The binder covers a stretch of beta sheet on the CRISPR-associated endoribonuclease Cas2, where greasy side chains mix with polar ones and the neighboring loops supply aromatic rings.

Target: MQTLVVYDIPSDKIRNRVAEACKDYGLDRIQWSAFLGELTHNRRGELALRLRRTLGREDGSIHIYPICDKDFGLRTEIGTLDPSRLARKGEGEGDTGEDPAAAGRA

Starting minibinder, 65 residues: SEDEEEARAAIRLAIRILLEYPDYRAEMLEILKEMAAAYKEGGPGSPEYKRTTERIARLGRKAAQ

In silico complex, binder last:
Amino acid sequence: MQTLVVYDIPSDKIRNRVAEACKDYGLDRIQWSAFLGELTHNRRGELALRLRRTLGREDGSIHIYPICDKDFGLRTEIGTLDPSRLARKGEGEGDTGEDPAAAGRA
Amino acid sequence: SEDEEEARAAIRLAIRILLEYPDYRAEMLEILKEMAAAYKEGGPGSPEYKRTTERIARLGRKAAQ
Repeated sequence: MQTLVVYDIPSDKIRNRVAEACKDYGLDRIQWSAFLGELTHNRRGELALRLRRTLGREDGSIHIYPICDKDFGLRTEIGTLDPSRLARKGEGEGDTGEDPAAAGRA
Repeated sequence: SEDEEEARAAIRLAIRILLEYPDYRAEMLEILKEMAAAYKEGGPGSPEYKRTTERIARLGRKAAQ
């Protein structure tokens, strides 16, 4: 199943480790902080666990979207502490729905 | 950079379309695969990559009509 991974991580070190994890699982970069590729259900679960450990308690968010024509509802959101939830005051976030903390830091 | 901002906006639009417009998922997924190939071959500044961001924007307008 095609899987889209999108993240917003301030730390260069942690962000690079997330990118390397995505590459280790065979995903291809499509944008500075976005990867796409085919993962089985089990491999996607393994990647999610690795990304959770990689982020640890650092600031940031990671979203994993399994994309299929029939079942898009298996989205995985990763964030140890969601800064937007803790400090959310209606900042000008660019999403309108279920999107987590803003992915586009200045 | 403006290129980075355009690419980021394209990904955000693609996610919105994938979530909100099921009839366009297959077409959007094909564009995203081309985007990955273009990134790998020529990077985000290449003409091929820019064509994929334009296709995402066009599909988003079509879906929202």

The binder's first helix lay across the target's W32, V6 and Y65, its second covered Q2, I30 and I67, and its third reached the backbone of I30. All structures and binding effects here come from computation, not experiment.

## Step 1

L29->Y + Y39->Q was predicted to impair binding severely. The binder's L29 had rested against the target's Q2 and I67, and Y39 against its R29, I30 and Q31. The variant had no reliable placement. Crowding at position 29 or losing the ring at 39 could be responsible.

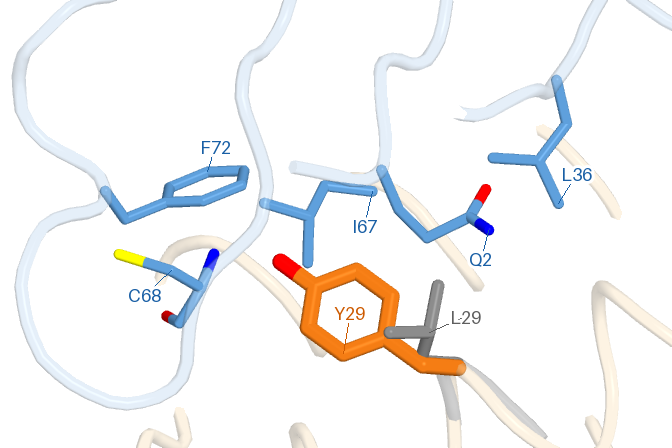
L29->Y, overlaid on the earlier pose near target Q2 and I67, with the old side chain gray, the new one orange and the target's residues blue. Each close-up shows one of several predicted models, with close polar atoms joined by dashes; the text goes by what most predictions agree on, which may be fewer bonds.

## Step 2

E2->P + E6->K was expected to hurt badly and left the binding geometry uncertain. Neither glutamate had touched the target consistently, so contacts don't explain this. Removing two acids and adding a lysine may have disturbed the charge balance.

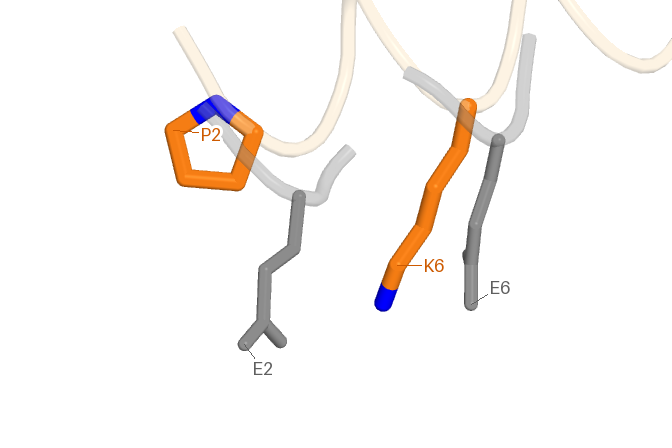
E2->P + E6->K, overlaid on the earlier pose, with no target residue near enough to show.

## Step 3

With I11->V + L19->R, binding was predicted to improve, and the pair became the baseline. Valine kept target I30 but let go of V6 and Q31. Arginine stayed against target F72, despite the like charge of R75 nearby. The binder's M35 replaced A36 against I30. These contacts offer no obvious reason for the gain.

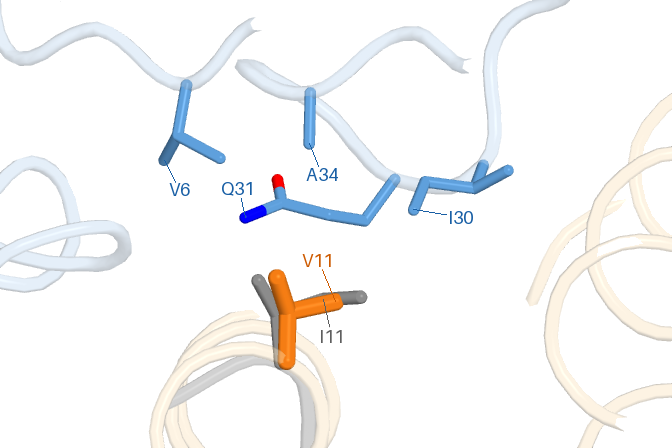
I11->V beside target V6, I30 and Q31.

## Step 4

R19->I + A36->R was expected to hurt greatly, and no dependable pose emerged. The binder's R19 had leaned on target F72, while A36 only grazed D28, R29 and I30. A long arginine may have been hard to accommodate in alanine's place.

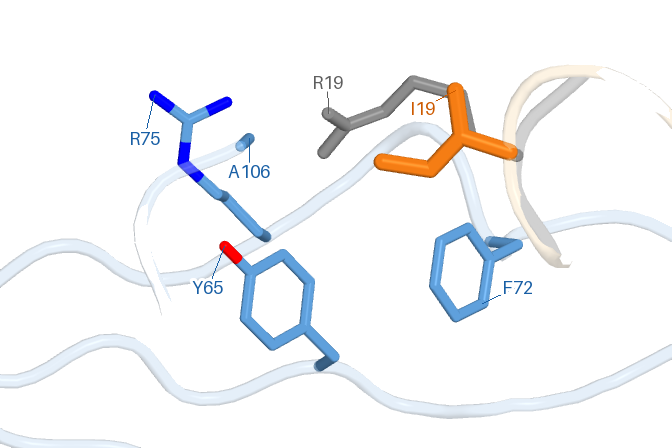
R19->I, overlaid on the earlier pose near target Y65, F72 and R75.

## Step 5

R8->N + K33->L was predicted to improve binding and was carried forward. Position 8 traded a hydrogen bond with target S33 for one with Q31, a natural pairing of amides. Position 33 moved from target Q2 to L36, setting leucine against leucine. Either change could have outweighed the binder's V11 losing touch with I30.

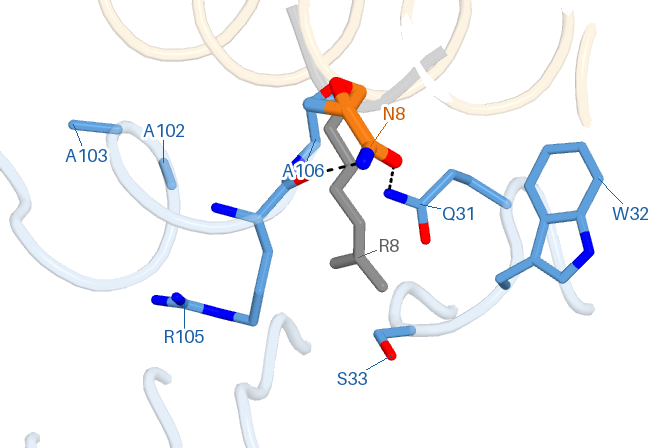
R8->N near target Q31, W32 and S33.

## Step 6

A9->S + V11->I was predicted to leave binding essentially unchanged, so the baseline stayed. Position 9 had no lasting contact either way. Isoleucine added target V6 and I30 to valine's Q31, and the binder's A36 replaced M35 against I30. Touching more residues brought no evident benefit.

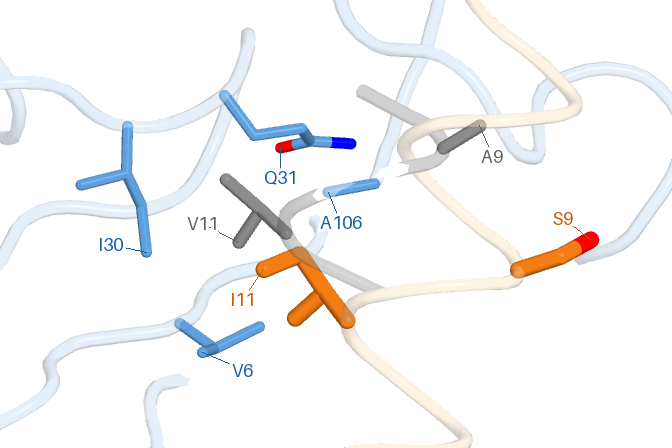
V11->I + A9->S, with target V6, I30 and Q31.

## Step 7

I15->V + R55->K was expected to help, and it became the baseline. Valine kept target Y65 while giving up L4 and F72; position 55 remained off the interface. The binder shifted, bringing its V11 onto target V6 and A34. The smaller side chain may have let the helix settle differently, though it wasn't tested alone.

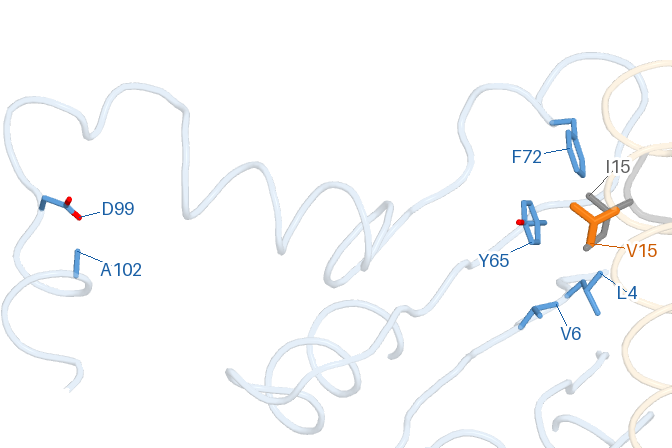
I15->V near target L4, Y65 and F72.

## Step 8

E4->W + P44->L was predicted to impair binding. Both positions still touched target W32, and leucine added Q31. However, the binder's A7 lost W32, and V11 lost V6 and Q31, suggesting that the extra bulk propped the first helix away.

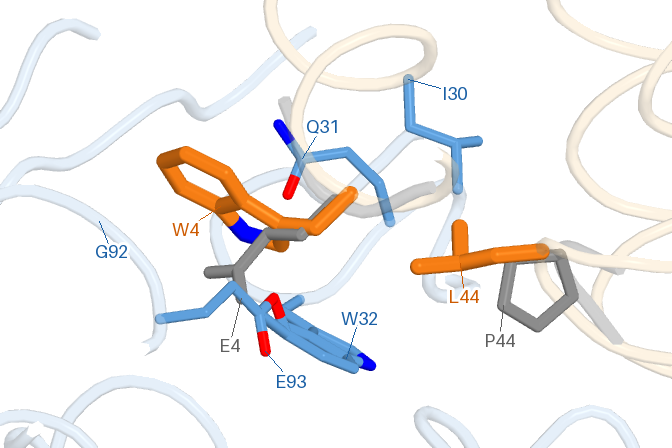
E4->W + P44->L around target Q31 and W32, with the old binder overlaid on the new pose.

## Step 9

D23->E + A36->R was expected to hurt. Position 23 made no consistent contact before or after. Where alanine had only brushed the surface, arginine pressed against target D28, I30 and L36 and hydrogen-bonded to the L36 backbone. This was the second losing pair to contain it, hinting at a poor fit despite those contacts.

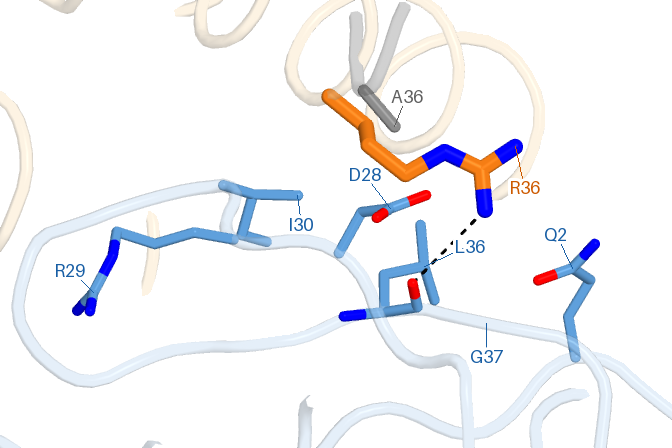
A36->R beside target D28, I30 and L36.

## Step 10

For L29->D + Y49->L, binding was predicted to be badly impaired, with no trustworthy pose. Aspartate put a charge where leucine had covered target Q2 and I67. Leucine at 49 could not reproduce tyrosine's hydrogen bond to the target's I30 backbone. Either was a plausible cause.

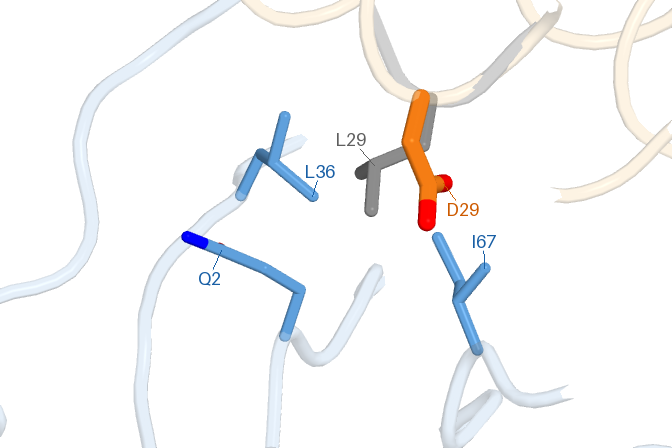
L29->D, overlaid on the earlier pose near target Q2, L36 and I67.

## Step 11

E4->V + A7->L was expected to hurt. Valine retained target W32, but leucine left that ring and only skimmed Q31. The binder's P44 also lost W32. The close fit around the tryptophan may depend on a small residue at position 7.

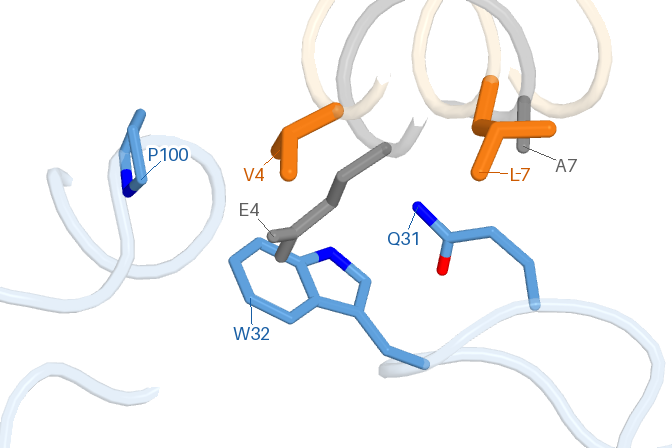
E4->V + A7->L near target Q31 and W32, with the old binder overlaid on the new pose.

## Step 12

E4->F + A36->I was predicted to impair binding sharply. Phenylalanine kept target W32 and reached A102 and A103, while isoleucine settled against D28, I30 and L36. Meanwhile the binder's V11 lost target V6 and A34. Added bulk seemingly came at the expense of central packing.

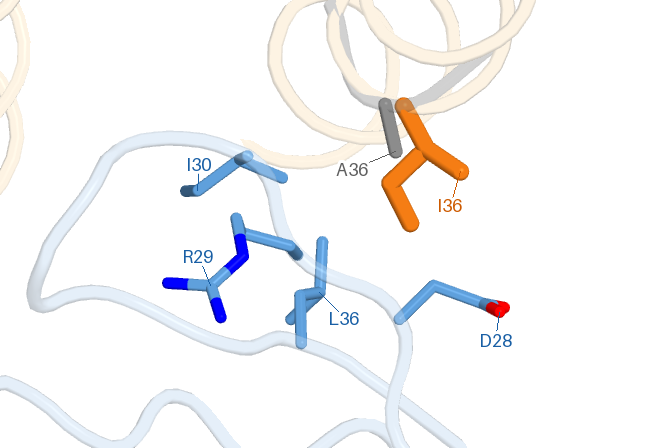
A36->I beside target D28, I30 and L36, with the old binder overlaid on the new pose.

## Step 13

A7->E + R25->M was expected to hurt a great deal. Glutamate kept target W32 and added a hydrogen bond to it. Methionine met target I67, C68, D69 and F72, where arginine had only grazed C68. But the binder shifted: its N8 swapped Q31 for the target's Y7 and S33 backbones, L18 lost I67, and P44 lost W32. The new contacts apparently could not compensate.

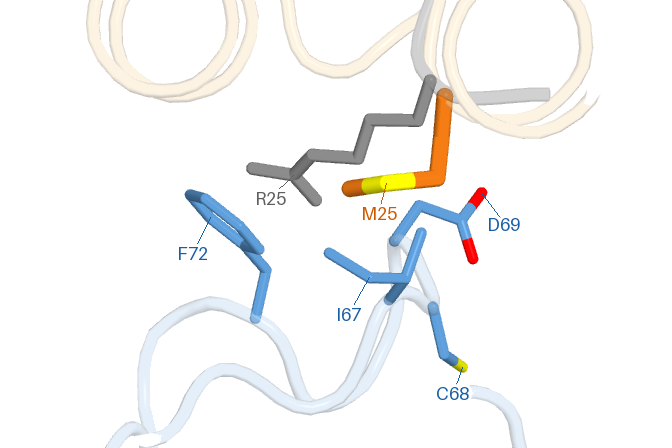
R25->M against target I67, C68, D69 and F72, with the old binder overlaid on the new pose.

## Step 14

R12->A + R19->Q was predicted to make little difference and was not kept. Position 12 had no regular partner, and position 19 just brushed target Y65 with either side chain. Although the binder's V11 lost target A34, neither arginine seemed essential.

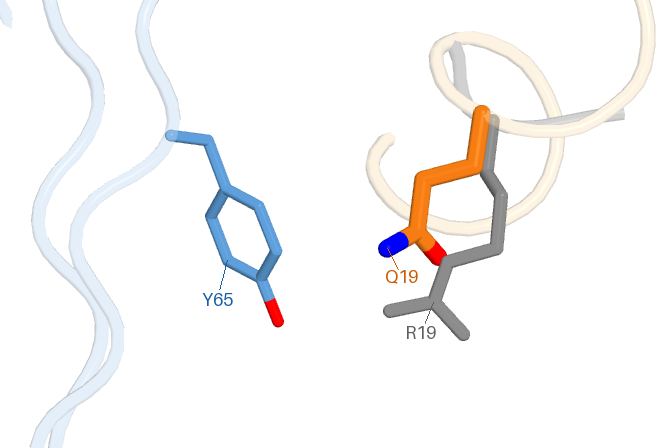
R19->Q near target Y65, with the old binder overlaid on the new pose.

## Step 15

With R12->Y + L33->E, binding was predicted to be impaired. Tyrosine gained only glancing contact with target V6, D8 and R105. Glutamate exchanged leucine's packing on target L36 for a hydrogen bond to Q2, perhaps a poor trade when water competes for such bonds. The binder's P44 also lost W32.

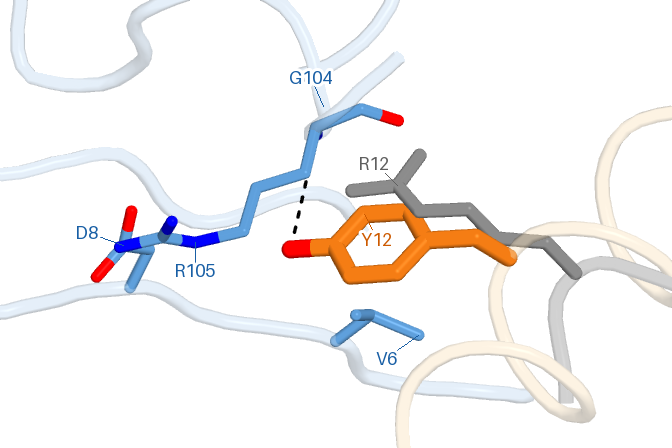
R12->Y near target V6, D8 and R105.

## Step 16

V11->T + V15->I was expected neither to help nor to hurt, leaving the baseline in place. Threonine kept target V6, lost A34 and turned its Q31 contact into a hydrogen bond. Isoleucine added L4 and F72 to Y65, and the binder's N8 gained a hydrogen bond to target S33. Both positions appeared to allow similarly sized, branched substitutes.

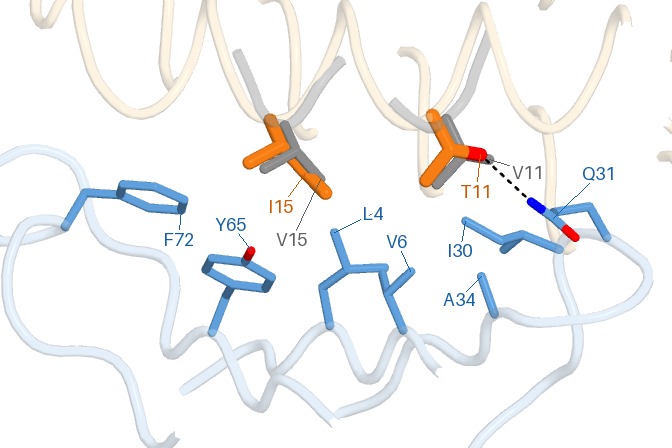
V11->T + V15->I over target V6, Q31 and Y65.

## What the target wants

The best design came from step 7 and carried R8->N + I11->V + I15->V + L19->R + K33->L + R55->K. It had a confidently modeled interface and was predicted to bind far better than the start.

Final binder: SEDEEEANAAVRLAVRILREYPDYRAEMLEILLEMAAAYKEGGPGSPEYKRTTEKIARLGRKAAQ

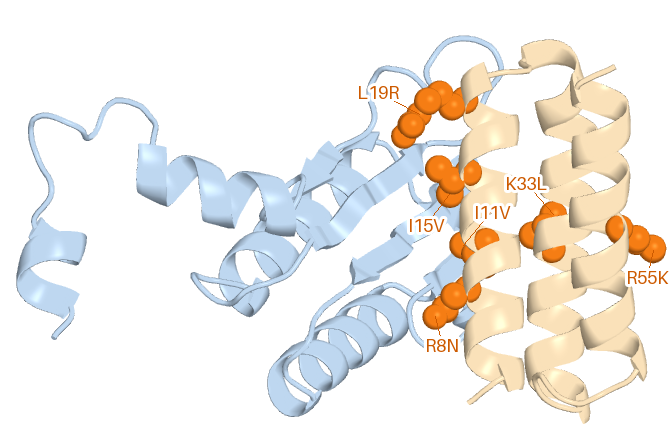
The final complex, with the target pale blue, the binder pale orange and the changed side chains as orange spheres.

Since mutations came in pairs, preferences at single positions are inferences. On the first helix, the predictions favor compact, branched side chains at 11 and 15, over the target's V6, A34 and Y65, and an amide at 8 facing its Q31. The binder's E4, small A7 and loop residue P44 together cradle target W32.

Elsewhere, they favor leucines at 18 and 29 against target I67, and another at 33 against its L36. The binder's M35, Y39 and Y49 surround target I30, with the Y49 hydroxyl bonding to its backbone.

The predictions argue against hydrophobic replacements at binder position 4, anything bulky at 7 or 36, acids at 29 or 33, and giving up either interface tyrosine. Extra contacts often accompanied worse predicted binding, so preserving the close fit appears to matter more than reaching further.